Tuning a nanobody against an Lrp/AsnC ligand binding domain

The starting design was a nanobody of 118 residues, set against an Lrp/AsnC ligand binding domain-containing protein from Rhodobacterales. It touched the target with all three CDR loops and part of its framework. Every structure and binding effect described here was predicted by computer, not measured.

Target sequence: MSTCVFIQIRCKPGSTYKVAEDIALREIHSELYSTSGEFDLLMKLYIPAGEDVGKFINENLLVIADIERSLTTMTFKVF

Starting nanobody: QVKLEESGGGLVQAGGSLRLSCAASGSISRRYTMGWFRQAPGKEREFVADIYLGTDSTYYADSVKGRFTIYRDNYKNTVYLQMNSLKPEDTAVYYCNAFSLRYGAEYWGQGTQVTVSS

Predicted structure:
């Protein structure tokens, strides 16, 4: 069963567009937005069935330099 | 739409090898994974392996790691599963799967039978 996940990303100051470009080149996301507030980017992901969500994020997102922290929101149901 | 066609299944003795192929047609792109699931009689379909078409990153179920290798042809929308050191427990119908990372849509082939005799 595939899983939809939202990730808010805080980037090193001045690096948001560089991080966004890295994510775009990896082509792993559904949608990616710059945001105001405590975080700099909001990403929507679809995780392929059979893959561990945490492992997927660690291996595909958190390897990107200049990400200072992230907050993952798991979803359970679409209305 | 993505259409998938599996081939390469068959009967093999334990310890033997087979290579499965899955050809994709339609709107497949770098924003997809392709891979394999399998289903033995009376059991639920289980993940085997997949590959990210954009990055060539691969993932394997623990039960097949070290024995199976997933890879793709650089010039085709075809993914291969090399299955070595086959065990009777690997007996199943193997289904090719494609998954859209952009839209969350999934597509399935009709399956190919793999039978490993003891």
């Amino acid at each position: 069963m595939s899983t939809c996940v939202f990730i808010q990303i805080r980037c090193k100051p001045g690096s948001t567009y560089k991080v966004a470009e890295d994510i775009a080149l990896r082509e792993i996301h559904s949608e990616l937005y710059s945001t105001s507030g405590e975080f700099d980017l909001l990403m929507k992901l679809y995780i392929p069935a059979g893959e561990d969500v945490g492992k997927f994020i660690n291996e595909n997102l958190l390897v990107i330099a200049d990400i200072e922290r992230s907050l993952t929101t798991m979803t359970f149901k679409v209305f | 739409q993505v259409k998938l066609e599996e081939s390469g299944g068959g009967l093999v003795q334990a310890g033997g090898s087979l290579r499965l192929s899955c050809a994709a047609s339609g709107s497949i792109s770098r924003r997809y994974t392709m891979g394999w699931f399998r289903q033995a009689p009376g059991k639920e379909r289980e993940f085997v392996a997949d590959i990210y078409l954009g990055t060539d990153s691969t993932y394997y179920a623990d039960s097949v790691k070290g024995r199976f290798t997933i890879y793709r042809d650089n010039y085709k929308n075809t993914v291969y599963l090399q299955m070595n050191s086959l065990k009777p427990e690997d007996t199943a119908v193997y289904y090719c799967n494609a998954f859209s990372l952009r839209y969350g849509a999934e597509y399935w082939g009709q399956g190919t039978q793999v039978t490993v005799s003891s």

Numbering runs sequentially along each chain, with no antibody scheme. In CDR1, Arg30 formed a salt bridge with the target's Glu27, and Arg31 hydrogen-bonded to the backbone of target His29. In CDR2, Tyr52 and Tyr59 lay against the target's Glu51 and a nearby helix. Phe99 and Leu101 of CDR3 met the target loop around Pro48, while framework Phe37 and Phe47 rested on the target's Ala49 and Gly50, respectively.

Each trial altered the best design so far, called the parent sequence, and was compared with it.

The first trial changed Gly54 to Ser in CDR2, and predicted binding was stronger. Glycine had made no lasting contact, whereas serine hydrogen-bonded to the backbone of the target's Arg26 and leaned on its Glu27. A short polar side chain seems well suited to reaching this stretch of backbone. Ser54 joined the parent sequence.

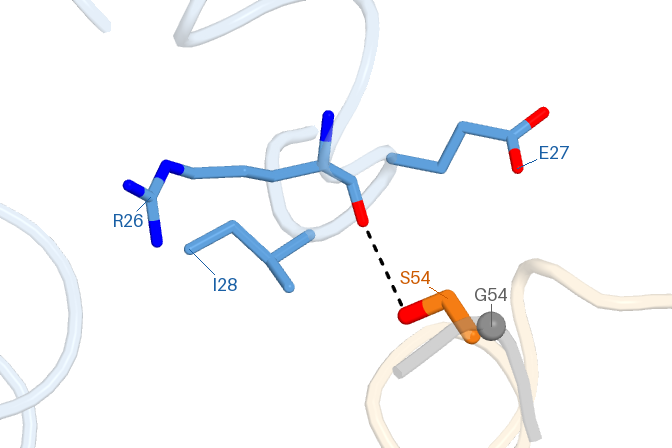
Gly54 to Ser beside target Arg26, Glu27 and Ile28, with the old residue in gray, the new in orange and the target's in blue. Throughout, dashed lines are the polar contacts of just the one model drawn; the text counts only contacts that most of the models share.

Next came Tyr52 to Pro in CDR2 with Phe99 to Val in CDR3, giving a far poorer predicted binder. Tyr52 had hydrogen-bonded to the target's Glu51 and touched its Ile28, Pro48 and Phe56; proline kept none of this. Phe99 had spanned target Ser2, Tyr46, Ile47 and Pro48, but valine reached only Pro48. A new bond from the nanobody's Glu106 to the target's Ser2 backbone did not compensate. Either lost ring could have been responsible, and neither change was kept.

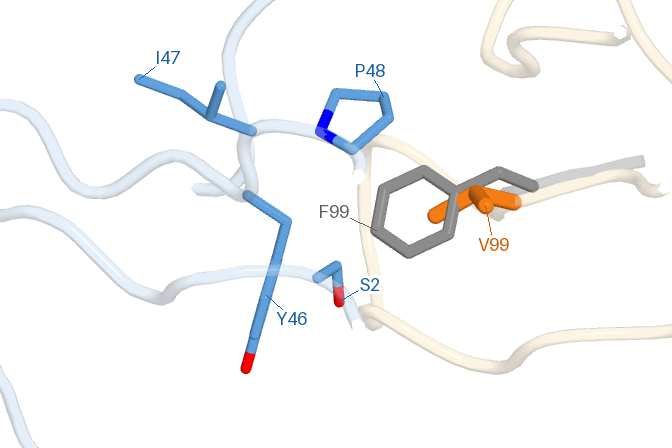
Phe99 to Val, with target Ser2, Tyr46, Ile47 and Pro48.

Changing Tyr59 to Phe in CDR2 left predicted binding about the same. Removing the hydroxyl cost a hydrogen bond to the target's Asn60, but the ring stayed against its Glu51 and Lys55 and also met its Phe56. The hydroxyl therefore looked dispensable, perhaps offset by the extra packing. The parent sequence retained tyrosine.

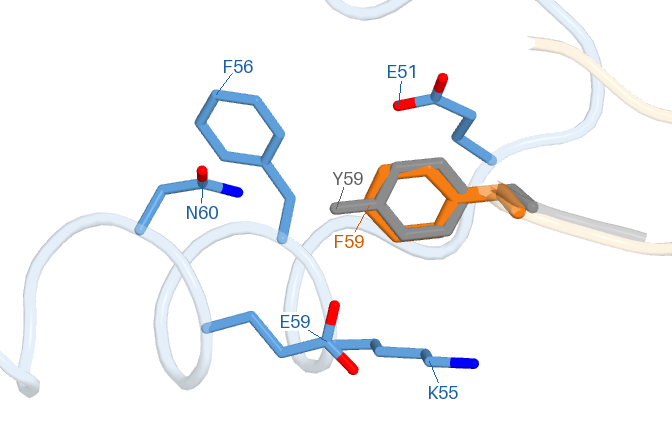
Tyr59 to Phe, with target Glu51, Lys55, Phe56, Glu59 and Asn60.

With Ser54 to Met, predicted binding was much weaker. Methionine lay against the target's Arg26 without serine's backbone hydrogen bond. The nanobody's Tyr52 also left target Glu51 and Phe56 and bonded to the Arg26 backbone instead, while its Arg31 gained bonds to target Glu27. The longer side chain may have forced a less favorable arrangement of CDR2, and serine stayed.

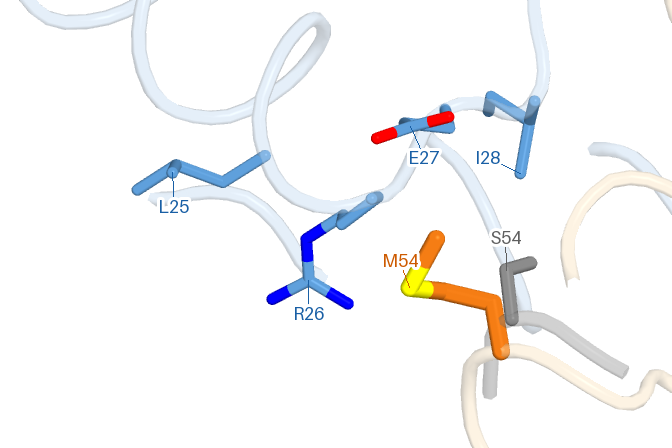
Ser54 to Met near target Leu25, Arg26, Glu27 and Ile28.

The following trial paired Thr33 to Ser in CDR1 with Ser54 to Ala, and the result was a poorer predicted binder. Without threonine's methyl group, position 33 only grazed the target's Pro48. Alanine still touched target Glu27 but had no hydroxyl to offer the Arg26 backbone. Both losses were plausible causes, and the pair was dropped.

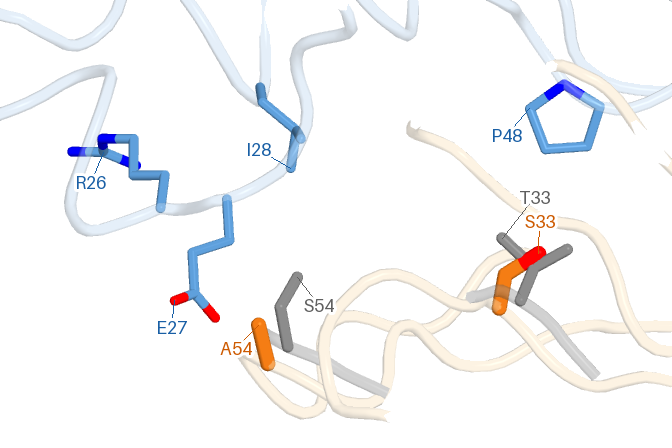
Ser54 to Ala and Thr33 to Ser, with target Arg26, Glu27, Ile28 and Pro48.

Asp50 to Ala, in CDR2, made little difference to predicted binding. The aspartate had sat against the target's Glu51, placing two negative charges close together. Alanine ended both the like-charge pairing and the contact, while the nanobody's Tyr59 picked up target Gly50. Perhaps the repulsion was mild, or its relief was cancelled by lost packing. Asp50 remained.

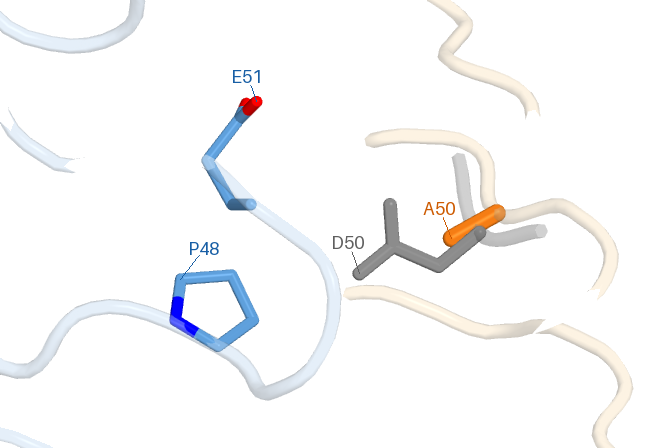
Asp50 to Ala beside target Pro48 and Glu51.

When Leu101 was changed to Asn in CDR3, predicted binding weakened. Leucine had rested on the target's Pro48. Asparagine instead touched target Ile28 and hydrogen-bonded to the Glu27 backbone, and the nanobody's Thr55 met target Arg26. Trading a hydrophobic contact for a polar one was apparently a poor exchange, possibly because an amide must shed water to enter this site. The change was discarded.

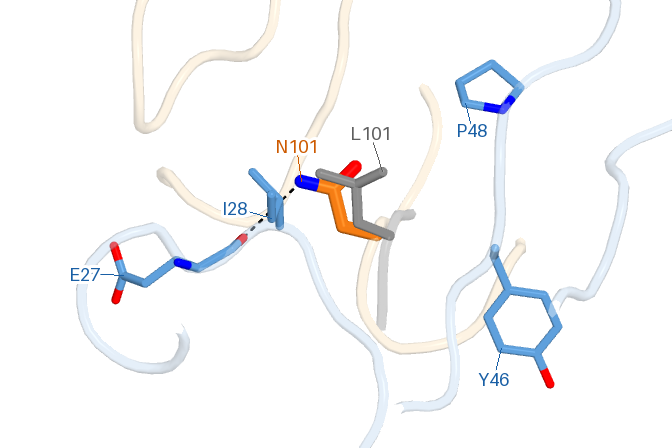
Leu101 to Asn, with target Glu27, Ile28, Tyr46 and Pro48.

At the same position, Leu101 to Phe produced a better predicted binder. The ring held on to the target's Pro48 and extended to its Ile28 and Phe56, while the backbone of the nanobody's Gly104 gained a hydrogen bond to target Ser2. Together with the asparagine result, this suggested a hydrophobic patch that leucine had only partly covered. Phe101 was carried forward.

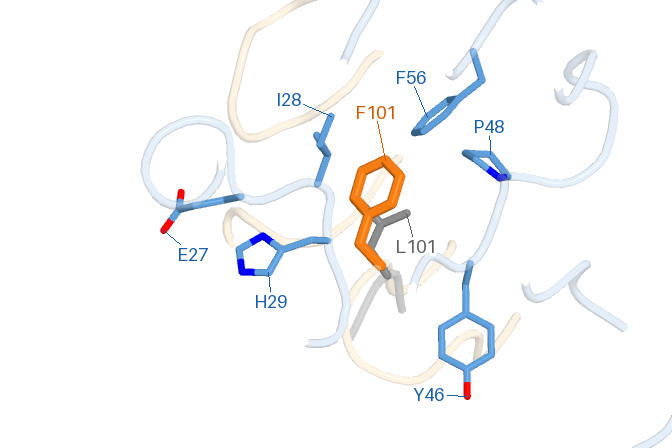
Leu101 to Phe among target Glu27, Ile28, His29, Tyr46, Pro48 and Phe56.

Gly104 to His, further along CDR3, made predicted binding far weaker. Glycine had bonded to the target's Ser2 through its backbone; histidine also bonded to Ser2 and added contact with target Tyr46. These contacts do not explain the drop. Glycine can adopt backbone angles that other residues find costly, and the loop may have needed that freedom. The parent sequence kept it.

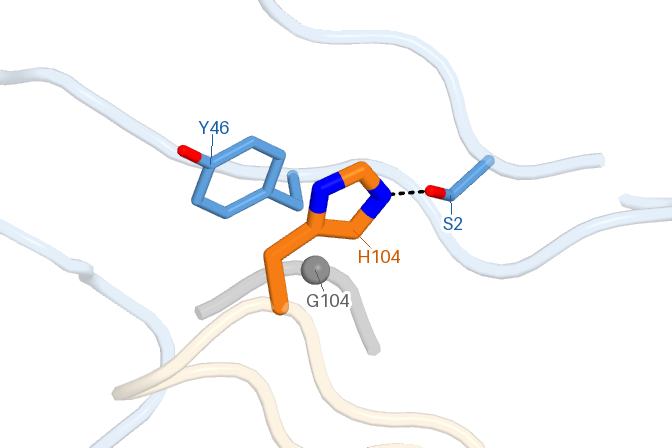
Gly104 to His beside target Ser2 and Tyr46.

Combining Asp50 to Phe with Tyr52 to Ile yielded a poorer predicted binder. Phe50 removed the like-charge pairing and settled against the target's Pro48 and Glu51. Ile52 still reached target Phe56, but lost tyrosine's contact with Ile28 and its packing and hydrogen bond with Glu51. Losing tyrosine may have been the cost, though a bulky ring at position 50 could equally have hurt. Neither was adopted.

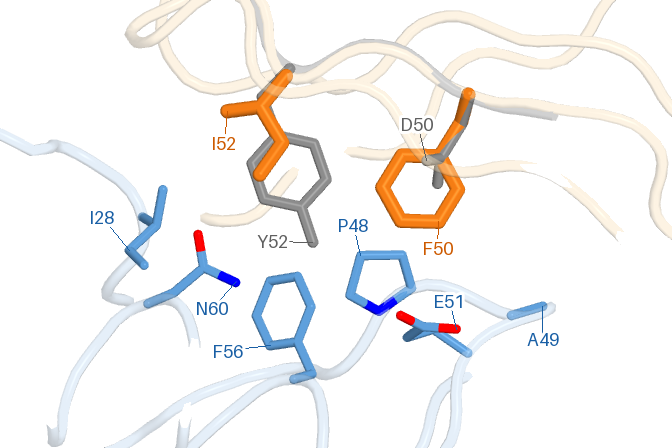
Tyr52 to Ile and Asp50 to Phe, with target Ile28, Pro48, Ala49, Glu51, Phe56 and Asn60.

After Tyr32 to Phe in CDR1, predicted binding was essentially unchanged. Neither ring made a persistent contact with the target, so the hydroxyl presumably had little to do at the interface. Tyr32 stayed in place.

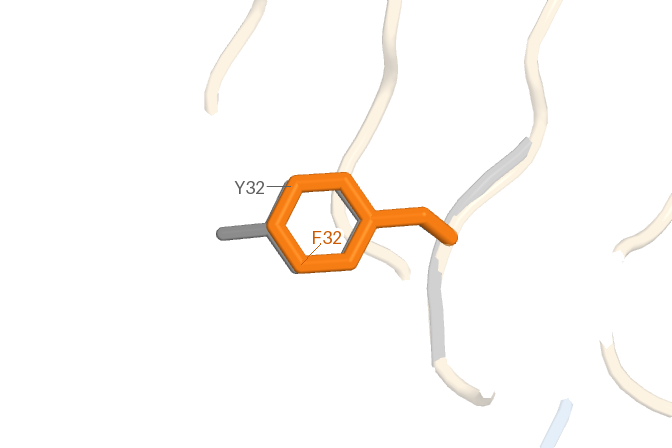
Tyr32 to Phe, with no target residue near enough to draw.

Tyr59 to His together with Phe101 to Pro gave a much poorer predicted binder. Tyr59 had touched the target's Glu51 and hydrogen-bonded to its Glu59 and Asn60, and Phe101 had covered its Ile28, Pro48 and Phe56. The variant could not be placed on the target with confidence, so its contacts are unknown. Proline both removes a ring and constrains the backbone, but its effect could not be separated from histidine's. The parent sequence stood.

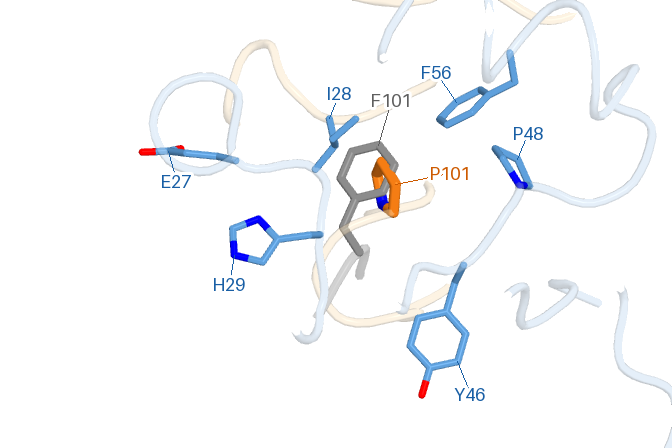
Phe101 to Pro, with target Glu27, Ile28, His29, Tyr46, Pro48 and Phe56.

Another trial changed Ser54 to His, and predicted binding was weaker. Like serine, histidine hydrogen-bonded to the target's Arg26 backbone. Elsewhere, the nanobody's Arg31 gained a bond to the target's Glu27 backbone, but Arg30 stopped packing against that glutamate and Tyr59 lost its bond to target Asn60. Given the methionine result too, position 54 seemed to need small size as well as hydrogen bonding. Serine was retained.

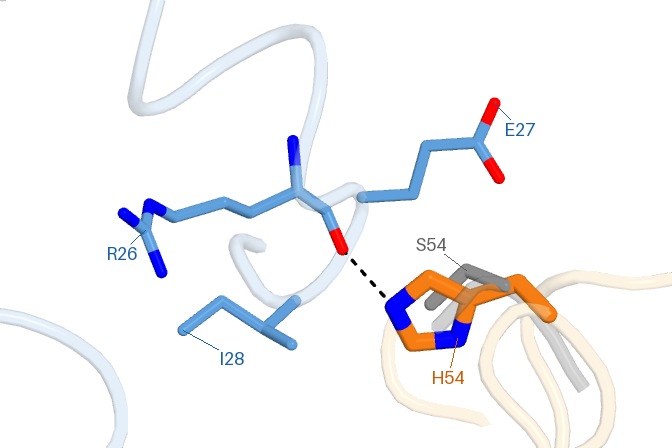
Ser54 to His beside target Arg26, Glu27 and Ile28.

Thr58 to Ile in CDR2 and Ala105 to Val in CDR3 were tried together, and predicted binding was stronger. Position 58 had no regular contact with the target before or after, and position 105 went from none to merely brushing target Ser2. The contacts offer little explanation. These more hydrophobic side chains might have steadied the loops, but neither was tested alone. Both entered the parent sequence.

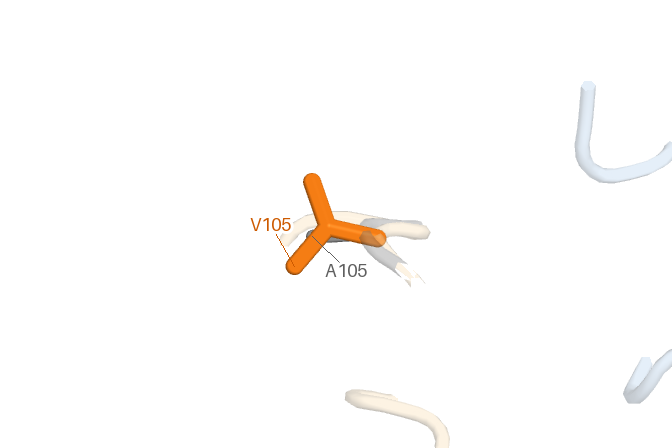
Ala105 to Val, with no target residue close enough to be shown.

Arg31 to Thr in CDR1 made a poorer predicted binder. Threonine still touched the target's Glu27 but lacked arginine's hydrogen bond to the target's His29 backbone, and the nanobody's Thr33 lost contact with target Pro48. Arginine's reach probably helped seat this loop, and it was kept.

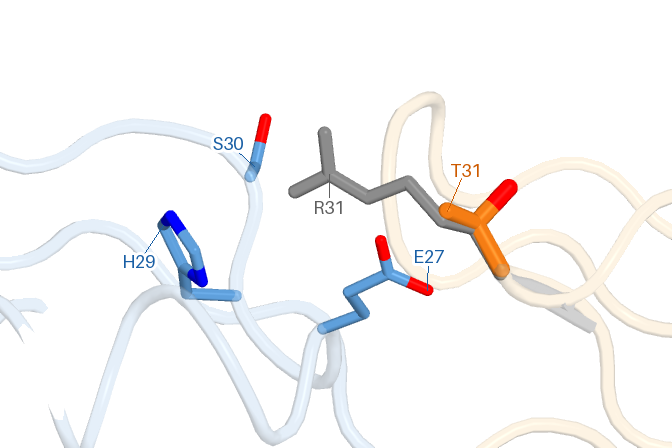
Arg31 to Thr near target Glu27, His29 and Ser30.

With Ser57 to Ile in CDR2, predicted binding held roughly level. Both side chains only skimmed the target's Asn60, although the nanobody's Tyr52 gained contact with target Ile28. Extra hydrophobic bulk seemed to find little use at this edge, and the change was not taken up.

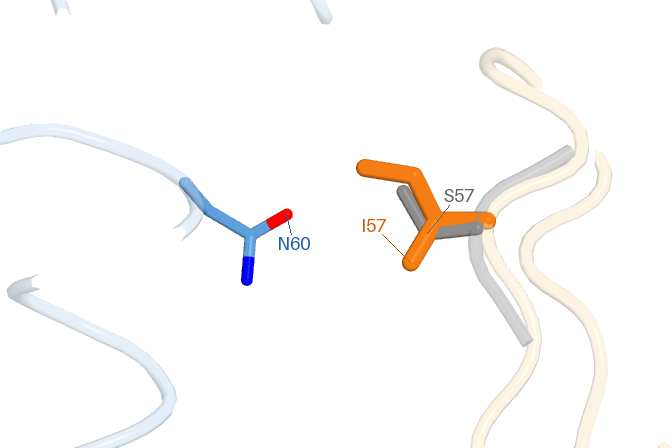
Ser57 to Ile beside target Asn60.

Asp56 to Gly, one position earlier, gave a comparable predicted binder. Neither residue engaged the target consistently, which suggested that this negative charge contributed little. The parent sequence was left as it was.

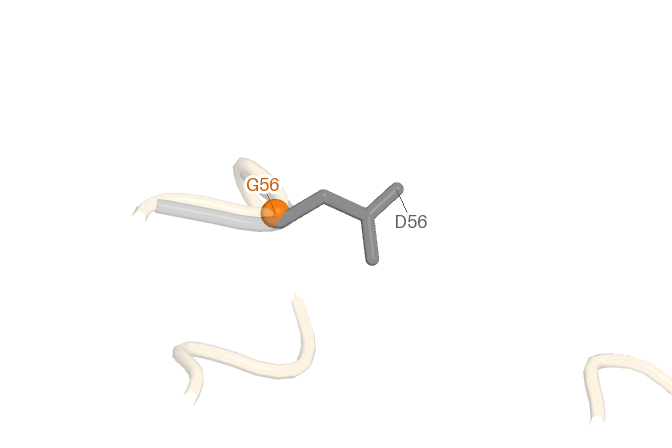
Asp56 to Gly, with no target residue within drawing range.

Changing Arg30 to Gly in CDR1 weakened predicted binding. Arginine had lain against the target's Glu27 and formed a salt bridge with it, while glycine scarcely reached it. The nanobody's Tyr52 and Ser54 gained contacts with target Ile28 and Glu27, respectively, and its Tyr59 came off target Glu51. The lost charge pair was the likeliest cause, and Arg30 stayed.

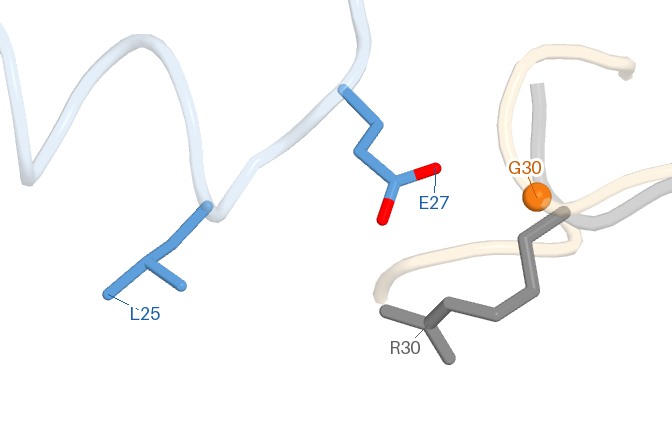
Arg30 to Gly near target Leu25 and Glu27.

The best design overall carried Gly54 to Ser, Thr58 to Ile, Leu101 to Phe and Ala105 to Val. It was a far better predicted binder than the starting design, with a confidently modelled interface.

Final nanobody: QVKLEESGGGLVQAGGSLRLSCAASGSISRRYTMGWFRQAPGKEREFVADIYLSTDSIYYADSVKGRFTIYRDNYKNTVYLQMNSLKPEDTAVYYCNAFSFRYGVEYWGQGTQVTVSS

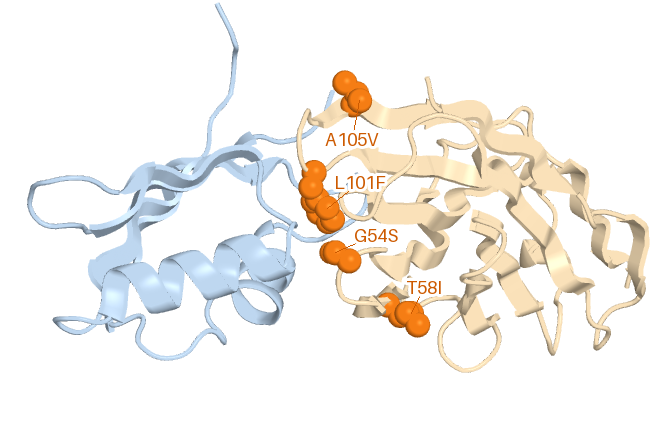
The whole final complex, with the target in pale blue, the nanobody in pale orange and side chains that differ from the start as orange spheres.

For this target, the predictions favor aromatic cover over the patch formed by its Ile28, Pro48 and Phe56. Phenylalanine at nanobody position 101 did this best of the residues tried. It was flanked by Phe99, on the target's Tyr46 to Pro48, and Tyr52, on its Glu51 and Phe56, though those two were only replaced in paired changes. Nanobody position 59 accepted either tyrosine or phenylalanine.

Along the target's Arg26 to His29, the predictions favor polar partners: arginine at nanobody position 30 for the salt bridge, arginine at 31 to reach the backbone, and a small hydrogen-bonding serine at 54. They also favor keeping Gly104 and the Ile58 and Val105 pair, while the changes at 32, 56 and 57, and alanine at 50, mattered little. They argue against bulk at 54 or 104, a polar amide at 101, shortening either arginine, and combinations that strip out the central aromatic rings.